User: The target is a CGNR zinc finger domain-containing protein from Actinomadura.

Target sequence: MAAAVALVNATTSTGGDDSADALRRLLRDNQFFWQEFDPRDAGDFRRWGRTLRPFFEMPGIEAAMALLNSLMLEIPMHPHLAEHEPHGLHMHYAPPSSGLPHRFRATTLMNLAELVVEHGLTRTGVCAADGCDRVYADTSRAGRRRFCSDACANRTNVAAFRARHRS

Starting minibinder sequence: MSELKKIAYKLVDKLLELMKSKGYKVDKNKKVSYKPNKDKPKSKRKIESIAQAFNIIFKQIESDEIQPEYLKQYKKALEEFKEALK

Co-folded model of the target and the binder:
């Protein structure tokens, strides 16, 4: 889940860094096969970030479901079980022998689909802070996040307090 | 199927008109084609995300290979887009 959000923000949000080096670090920080990253694939990751961003801005759950289902029909999908240290038994979603960009696409697409199944659209969106265009996904137990960061939340709370105390 | 396509084609027209009214250069082809407005802040370009998502969905509608179980879902999605464009 964090990987999809990180990619969308790196590639589509103001101030994002989608250089090949930044994309490699993104994969590492999200425990994807970052050693396999080829800088020549950076364009594939940028395109995928742009493709995913609309999900965070859908007008309702039916539109979001149609978007994800359409993408699942468009890209090669081949769900299968795998066992890999240190993660143990887990699901893979891309066809066997798929390159890293497609393995990332299939996994992140399924992560968004699973979040919609569990929570609908209540856990995702665009940051509520004025002037911010970053997306977020909240996988925490409380599920109350509406900001991309604590900084944006604090900035919004301070502005709201000051507005209420003006005459 | 024919009903779903008719709804989708009407939304193409509506979306193109709305994007033109917001200053986008648009194309009157079968789908929603536009030049991205990189000079606007992202908060004012939400319509671009709607258009992009619509195009992805529209491609499936036009394929003639839509599975029957998706028809009702796609119709509901188009209604949500229609409401959002009001």
């Amino acid at each position: 889940m964090a990987a999809a959000v990180a990619l969308v923000n790196a590639t589509t949000s103001t101030g994002g860094d989608d250089s090949a080096d930044a994309l490699r670090r993104l994969l590492r920080d999200n425990q994807f096969f970052w050693q396999e990253f080829d800088p020549r694939d950076a364009g594939d990751f940028r395109r995928w970030g742009r493709t995913l961003r609309p999900f965070f801005e859908m007008p309702g759950i039916e539109a979001a479901m149609a978007l994800l289902n359409s993408l699942m029909l468009e890209i090669p999908m081949h769900p299968h079980l795998a066992e890999h240290e240190p993660h143990g038994l887990h699901m893979h979603y891309a066809p066997p022998s798929s390159g890293l960009p497609h393995r990332f696409r299939a996994t992140t697409l399924m992560n968004l689909a699973e979040l919609v199944v569990e929570h609908g659209l209540t856990r995702t969106g665009v940051c509520a802070a004025d002037g911010c265009d970053r997306v977020y996904a909240d996988t925490s137990r409380a599920g109350r996040r509406r900001f991309c960061s604590d900084a944006c939340a604090n900035r919004t709370n301070v502005a709201a307090f000051r507005a209420r105390h003006r005459s | 199927m024919s009903e779903l396509k008719k709804i989708a084609y009407k939304l193409v027209d509506k979306l193109l008109e709305l994007m033109k009214s917001k200053g986008y250069k648009v194309d009157k082809n079968k789908k929603v084609s536009y030049k991205p407005n990189k000079d606007k802040p992202k908060s004012k370009r939400k319509i671009e995300s709607i258009a992009q998502a619509f195009n992805i969905i529209f491609k499936q509608i036009e394929s003639d290979e839509i599975q029957p179980e998706y028809l009702k879902q796609y119709k509901k999605a188009l209604e949500e887009f229609k409401e959002a464009l009001k």

Expert: All structures and effects on binding discussed here are inferred by computation, not measured.

User: What does K46R do in the binder's second helix?

Expert: Predicted affinity stays about level. Binder K46 rests against target E57, and arginine keeps that contact while adding a hydrogen bond to the E57 backbone. Both side chains are long and positive, which may make them interchangeable here. The starting design remains the running best.

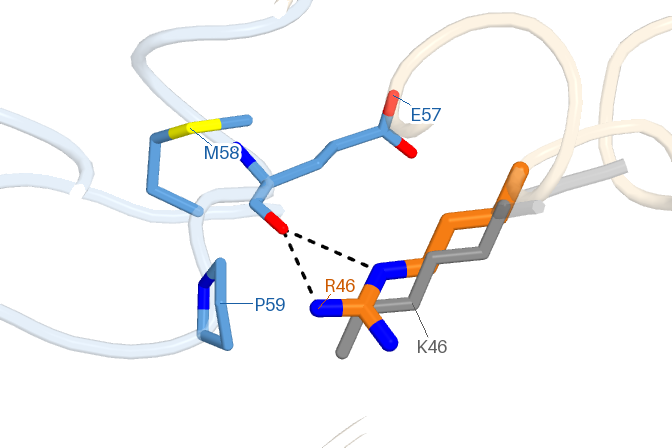
K46R, with the old side chain in gray, the new one in orange, and target E57, M58 and P59 in blue. These views use one predicted model apiece and draw its polar contacts as dashes; the description keeps to bonds found in a majority of the models.

User: What about I57V, further along that helix?

Expert: It is predicted to be harmless, though no gain, so I57 stays. The isoleucine lies against target A66 and L67, whereas the shorter valine reaches only A66. Elsewhere, binder K38 picks up contacts with target T12, S13 and T14, which might offset the loss.

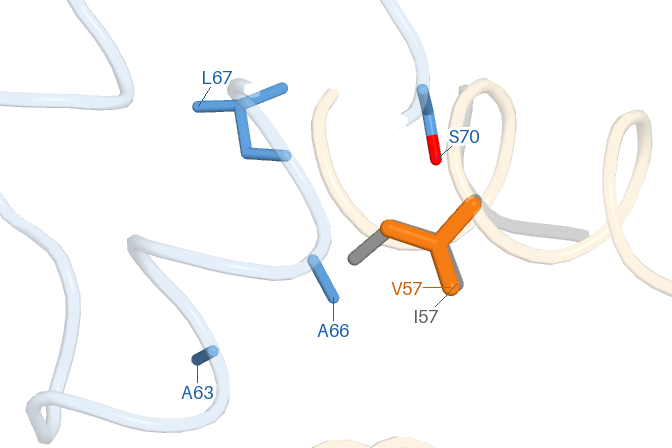
I57V beside target A63, A66, L67 and S70.

User: How does S49K fare, also in helix 2?

Expert: The modelled interface deteriorates sharply. Binder S49 fits against target P54 and E57 and hydrogen bonds to E57. Lysine still touches both, but loses the bond and meets target R53. A long positive side chain beside that arginine probably suits the site poorly, despite the nearby glutamate.

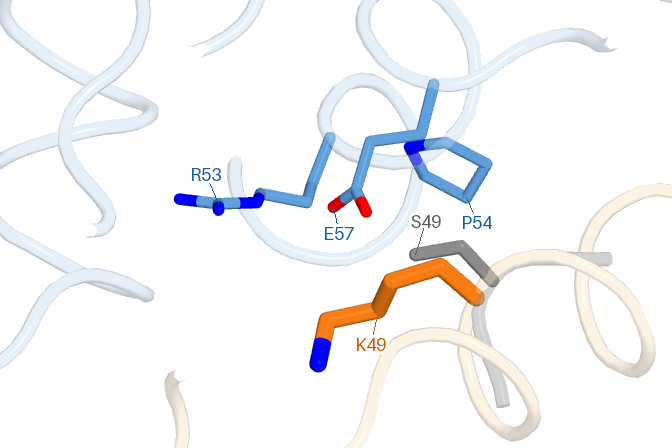
S49K with target R53, P54 and E57.

User: And A53I, one helical turn on?

Expert: This is a far poorer predicted binder. Binder A53 nestles against target M58 and L67; isoleucine keeps only M58, and the pose shifts. New contacts form elsewhere, but binder Q52 loses its bond to the target R50 backbone, and binder S49 and I56 stop fitting against target E57 and L71, respectively. The branched side chain seems too bulky for the space.

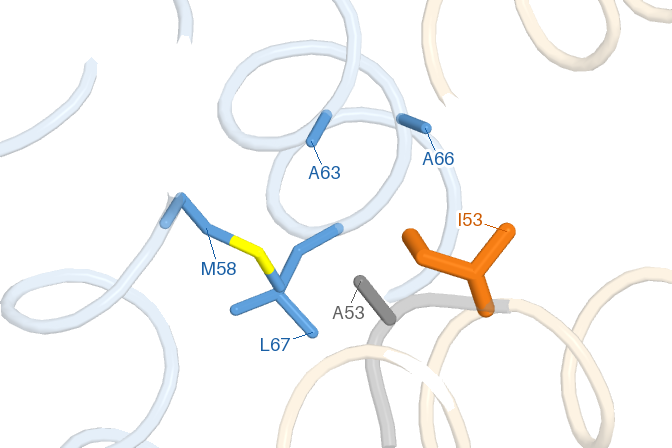
A53I near target M58, A63, A66 and L67, with the old binder laid onto the new pose.

User: What happens with F81W in the binder's third helix?

Expert: Predicted affinity falls steeply. Tryptophan covers target M58, P59 and A63 just as phenylalanine does, and binder K42 and R45 even gain hydrogen bonds to the target backbone. The contacts do not explain the drop, though the larger ring may fit this nonpolar patch awkwardly.

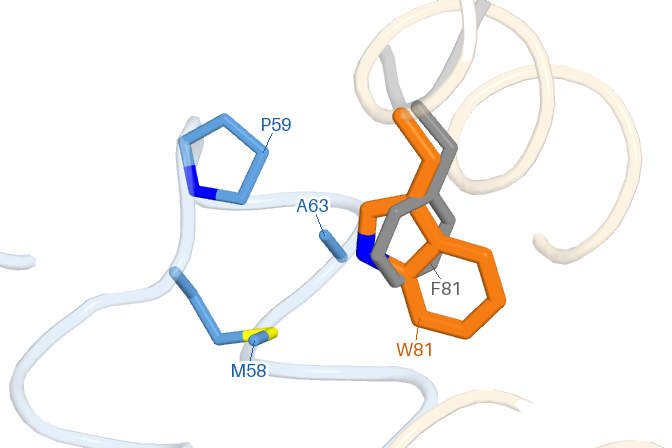
F81W against target M58, P59 and A63.

User: What if the binder takes K46I?

Expert: The modelled interface is about as good as before, and K46 stays. Isoleucine only grazes target E57, where lysine makes fuller contact, and binder Y74 gains a contact with target A66. With lysine, arginine and isoleucine faring alike, a positive charge here appears dispensable.

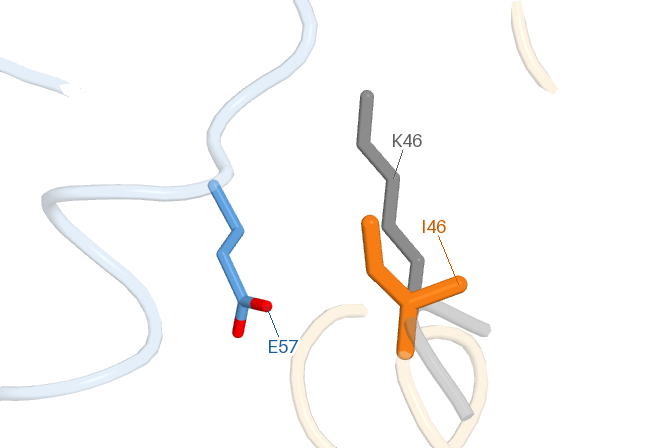
K46I next to target E57.

User: How about the substitution I57Q?

Expert: The design is much less likely to bind, by the model. Glutamine merely brushes target A66 and S70, giving up isoleucine's fit against A66 and L67, and neighboring binder I56 loses target L67 and L71. Since valine is tolerated, the likely problem is a polar amide on a hydrophobic surface.

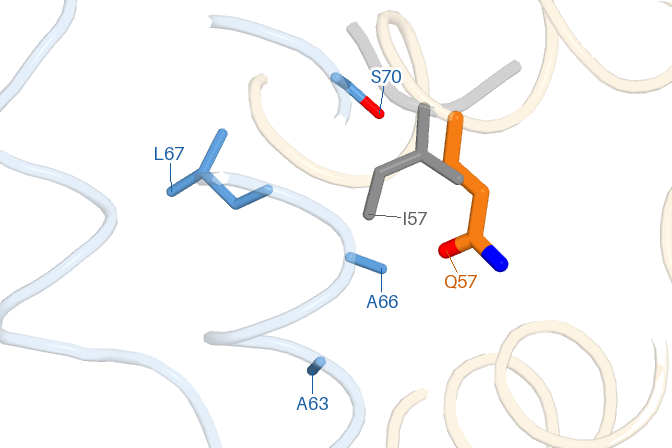
I57Q with target A63, A66, L67 and S70.

User: What does A53K give?

Expert: It is predicted to be very harmful. The binder can no longer be placed reliably on the target, so its new contacts are unknown. Presumably a long, charged lysine cannot occupy the tight spot where alanine meets target M58 and L67.

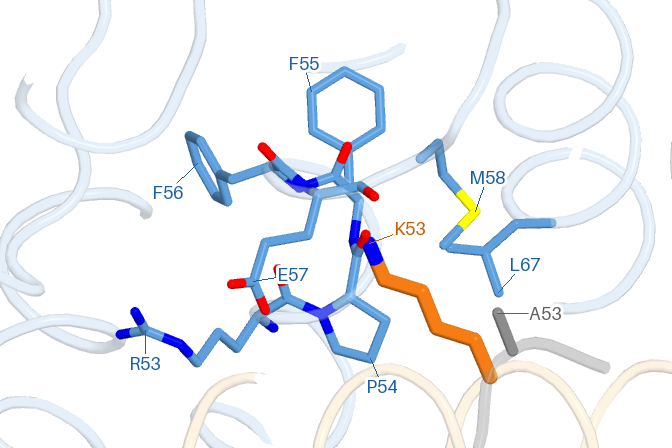
A53K laid onto the earlier design's pose, near target residues including P54, E57, M58 and L67.

User: What comes of Y74F, in helix 3?

Expert: The modelled interface improves, and Y74F enters the running best. Removing the hydroxyl costs a hydrogen bond to target S70, but the ring now lies against target A66. Binder K42 also gains hydrogen bonds to the backbone of target C127, A129 and C132, while binder A77 eases away from target E62. A plain nonpolar ring may settle better here, though the distant changes could contribute.

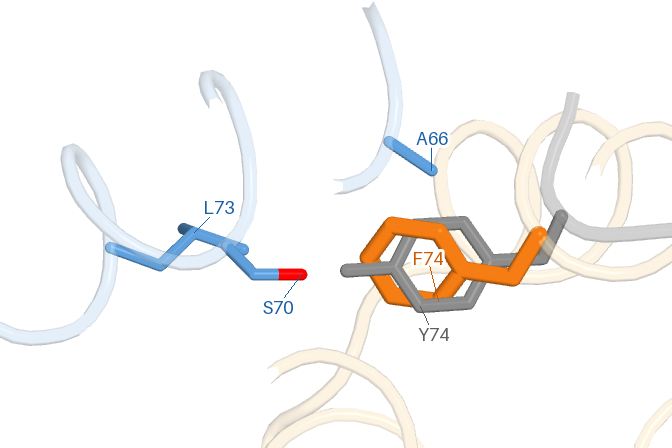
Y74F beside target A66, S70 and L73.

User: On that background, what does Q52K do in helix 2?

Expert: Predicted affinity drops a long way, and no dependable binding arrangement emerges. Binder Q52 hydrogen bonds to the target R50 backbone and leans on target P54. Lysine may fail to reproduce the amide's geometry, and would bring positive charge near target R50 and R53.

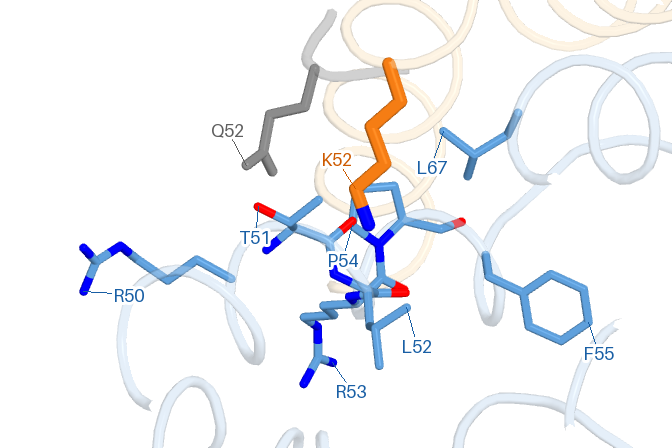
Q52K laid onto the earlier design's pose, near target residues including R50, R53 and P54.

User: And K42R, earlier in the same helix?

Expert: Predicted binding is essentially unchanged, so K42 is retained. Arginine preserves the hydrogen bonds to the backbone of target C127, A129 and C132, although lysine's close fit against target V126 and C132 goes. Either positive side chain can donate to backbone carbonyls, which seems to matter more.

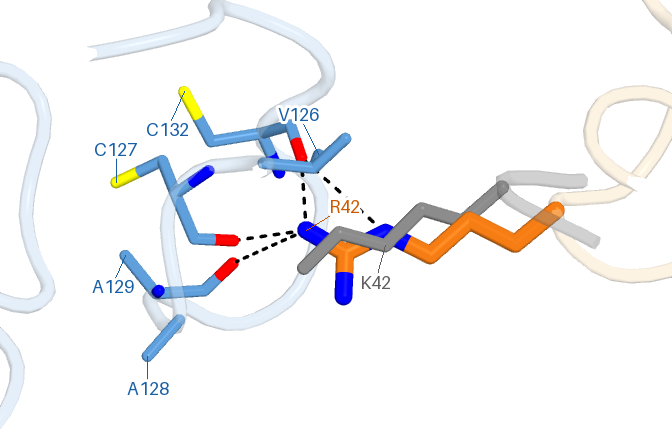
K42R with target V126, C127, A128, A129 and C132.

User: How does the round with A77M in helix 3 turn out?

Expert: The variant is a much poorer predicted binder. Alanine only skims target E62, A63 and A66, while methionine presses against them. Meanwhile, binder Y70 loses target N69 and L73, and binder K42 loses its bond to target A129. The added bulk may wedge the surfaces apart, trading local contact for losses elsewhere.

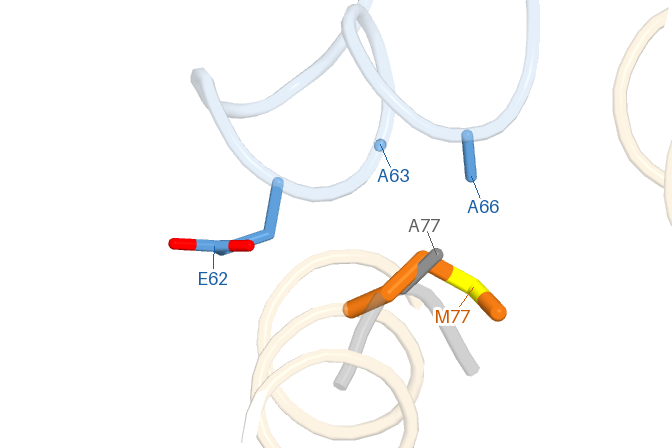
A77M facing target E62, A63 and A66.

User: What about I47K, in helix 2?

Expert: Predicted affinity rises, and I47K joins Y74F in the running best. Neither isoleucine nor lysine makes lasting contact with the target, so direct contacts do not explain this. The only addition is binder R45 meeting target R53. An indirect effect on the binder's helix or surface charge is possible.

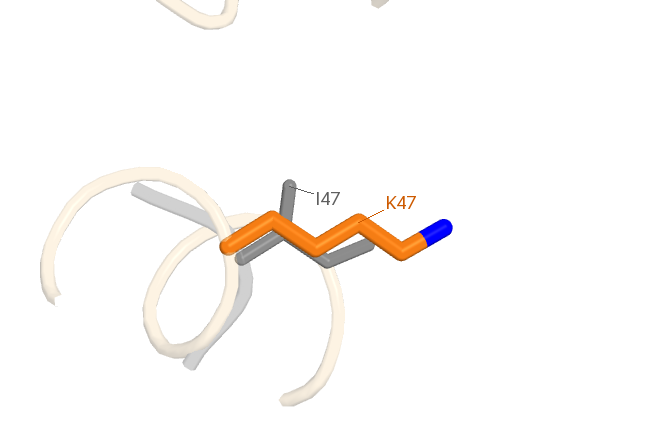
I47K, with no target residue close enough to be drawn.

User: What does A53L do to this design?

Expert: The modelled interface deteriorates badly. Leucine retains alanine's contacts with target M58 and L67, but the surrounding fit loosens: binder I56, I57 and F81 lose target L71, L67 and M58, respectively. Together with isoleucine and lysine, this suggests a size limit that hydrophobicity cannot overcome.

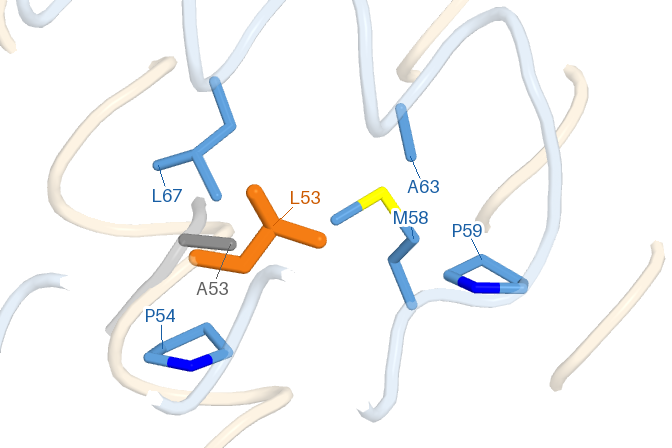
A53L among target P54, M58, P59, A63 and L67.

User: And I66R, in a binder loop?

Expert: It makes the design less likely to bind, by the model. Both side chains have only glancing contact with target L73, and the binder K46 backbone gains a hydrogen bond to target E57. Neither accounts for the decline; perhaps isoleucine helps hold the binder's own loop in shape.

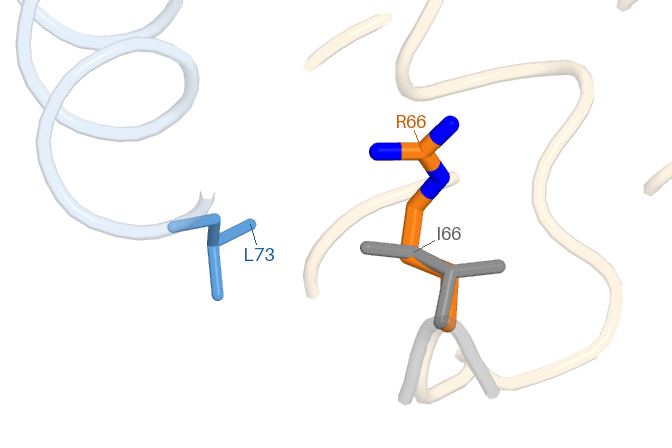
I66R near target L73.

User: How does F74W compare with the running best?

Expert: Predicted affinity falls. Tryptophan sits against target A66 as phenylalanine does, and binder A77 gains contact with target A63, but binder E80 loses a hydrogen bond to the target I61 backbone. The larger ring may nudge helix 3 out of its preferred position.

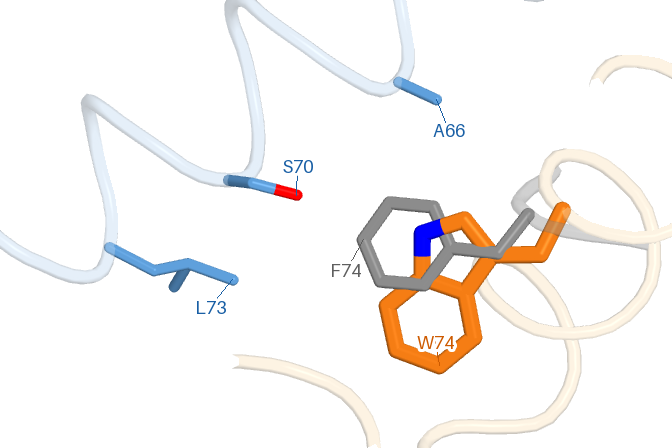
F74W with target A66, S70 and L73.

User: What is the effect of K42L?

Expert: This substitution is predicted to be harmful. Leucine's side chain cannot hydrogen bond to the backbone of target C127, A129 and C132, and touches target G131 and D133 instead. Binder Q73 also replaces F74 against target A66. Given that arginine is tolerated, the missing donor group or charge is the likely cause.

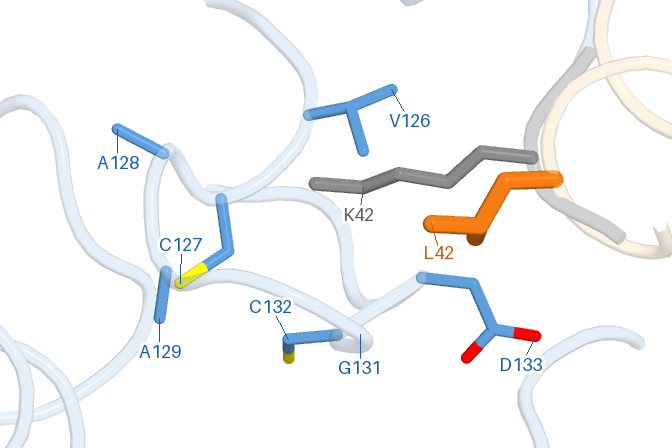
K42L near target residues including C127, A129, G131, C132 and D133.

User: What about S49T?

Expert: It yields a poorer predicted binder. Threonine keeps serine's contacts with target P54 and E57, including the hydrogen bond, and also reaches target R53. Binder K59 and Q60 gain contacts with target E74, but binder A53 loses target L67. As with lysine, extra bulk here may disturb how the helix sits.

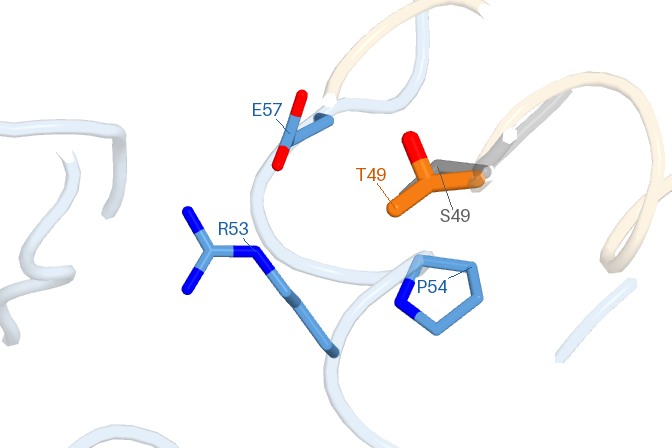
S49T beside target R53, P54 and E57.

User: Which design is best overall?

Expert: The one carrying Y74F and I47K is a far better predicted binder than the start, with a confidently modelled interface.

Its sequence is: MSELKKIAYKLVDKLLELMKSKGYKVDKNKKVSYKPNKDKPKSKRKKESIAQAFNIIFKQIESDEIQPEYLKQFKKALEEFKEALK

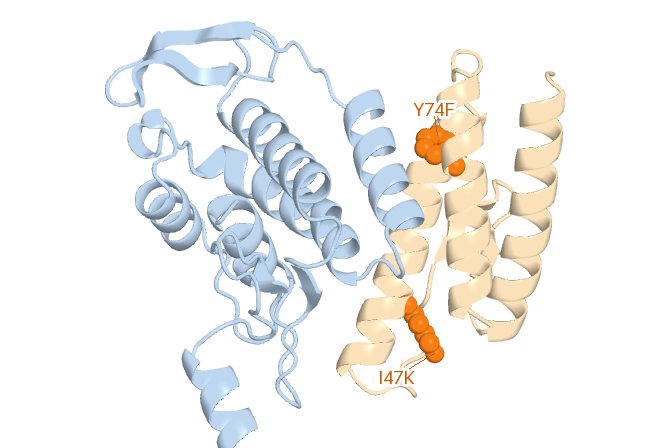
The whole final complex, with the target in pale blue, the binder in pale orange, and the I47K and Y74F side chains as orange spheres.

User: So what does this target want from a binder?

Expert: The predictions favor a snug nonpolar center built from helices 2 and 3. Binder A53, I56 and I57 cover target M58, A66, L67 and L71, with valine tolerated at 57. Phenylalanine is the preferred ring among those tried at binder 74, against target A66, and at binder 81, against target M58, P59 and A63.

Around that center, they favor well-placed hydrogen bonds: binder S49 to target E57, binder Q52 to the target R50 backbone, and lysine or arginine at binder 42 to the backbone of target C127, A129 and C132. Binder E80 bonds to the target backbone from G60 to A63, and binder R45 and K59 form salt bridges with target D133 and E74, respectively, though no substitution tests these. Away from close contact, lysine is preferred to isoleucine at binder 47, and isoleucine to arginine at binder 66.

By the model, a binder should avoid larger side chains at 49, 53 and 77, tryptophan at 74 or 81, glutamine at 57, lysine at 52 and leucine at 42. Added bulk can keep or extend local contact while spoiling the predicted fit around it.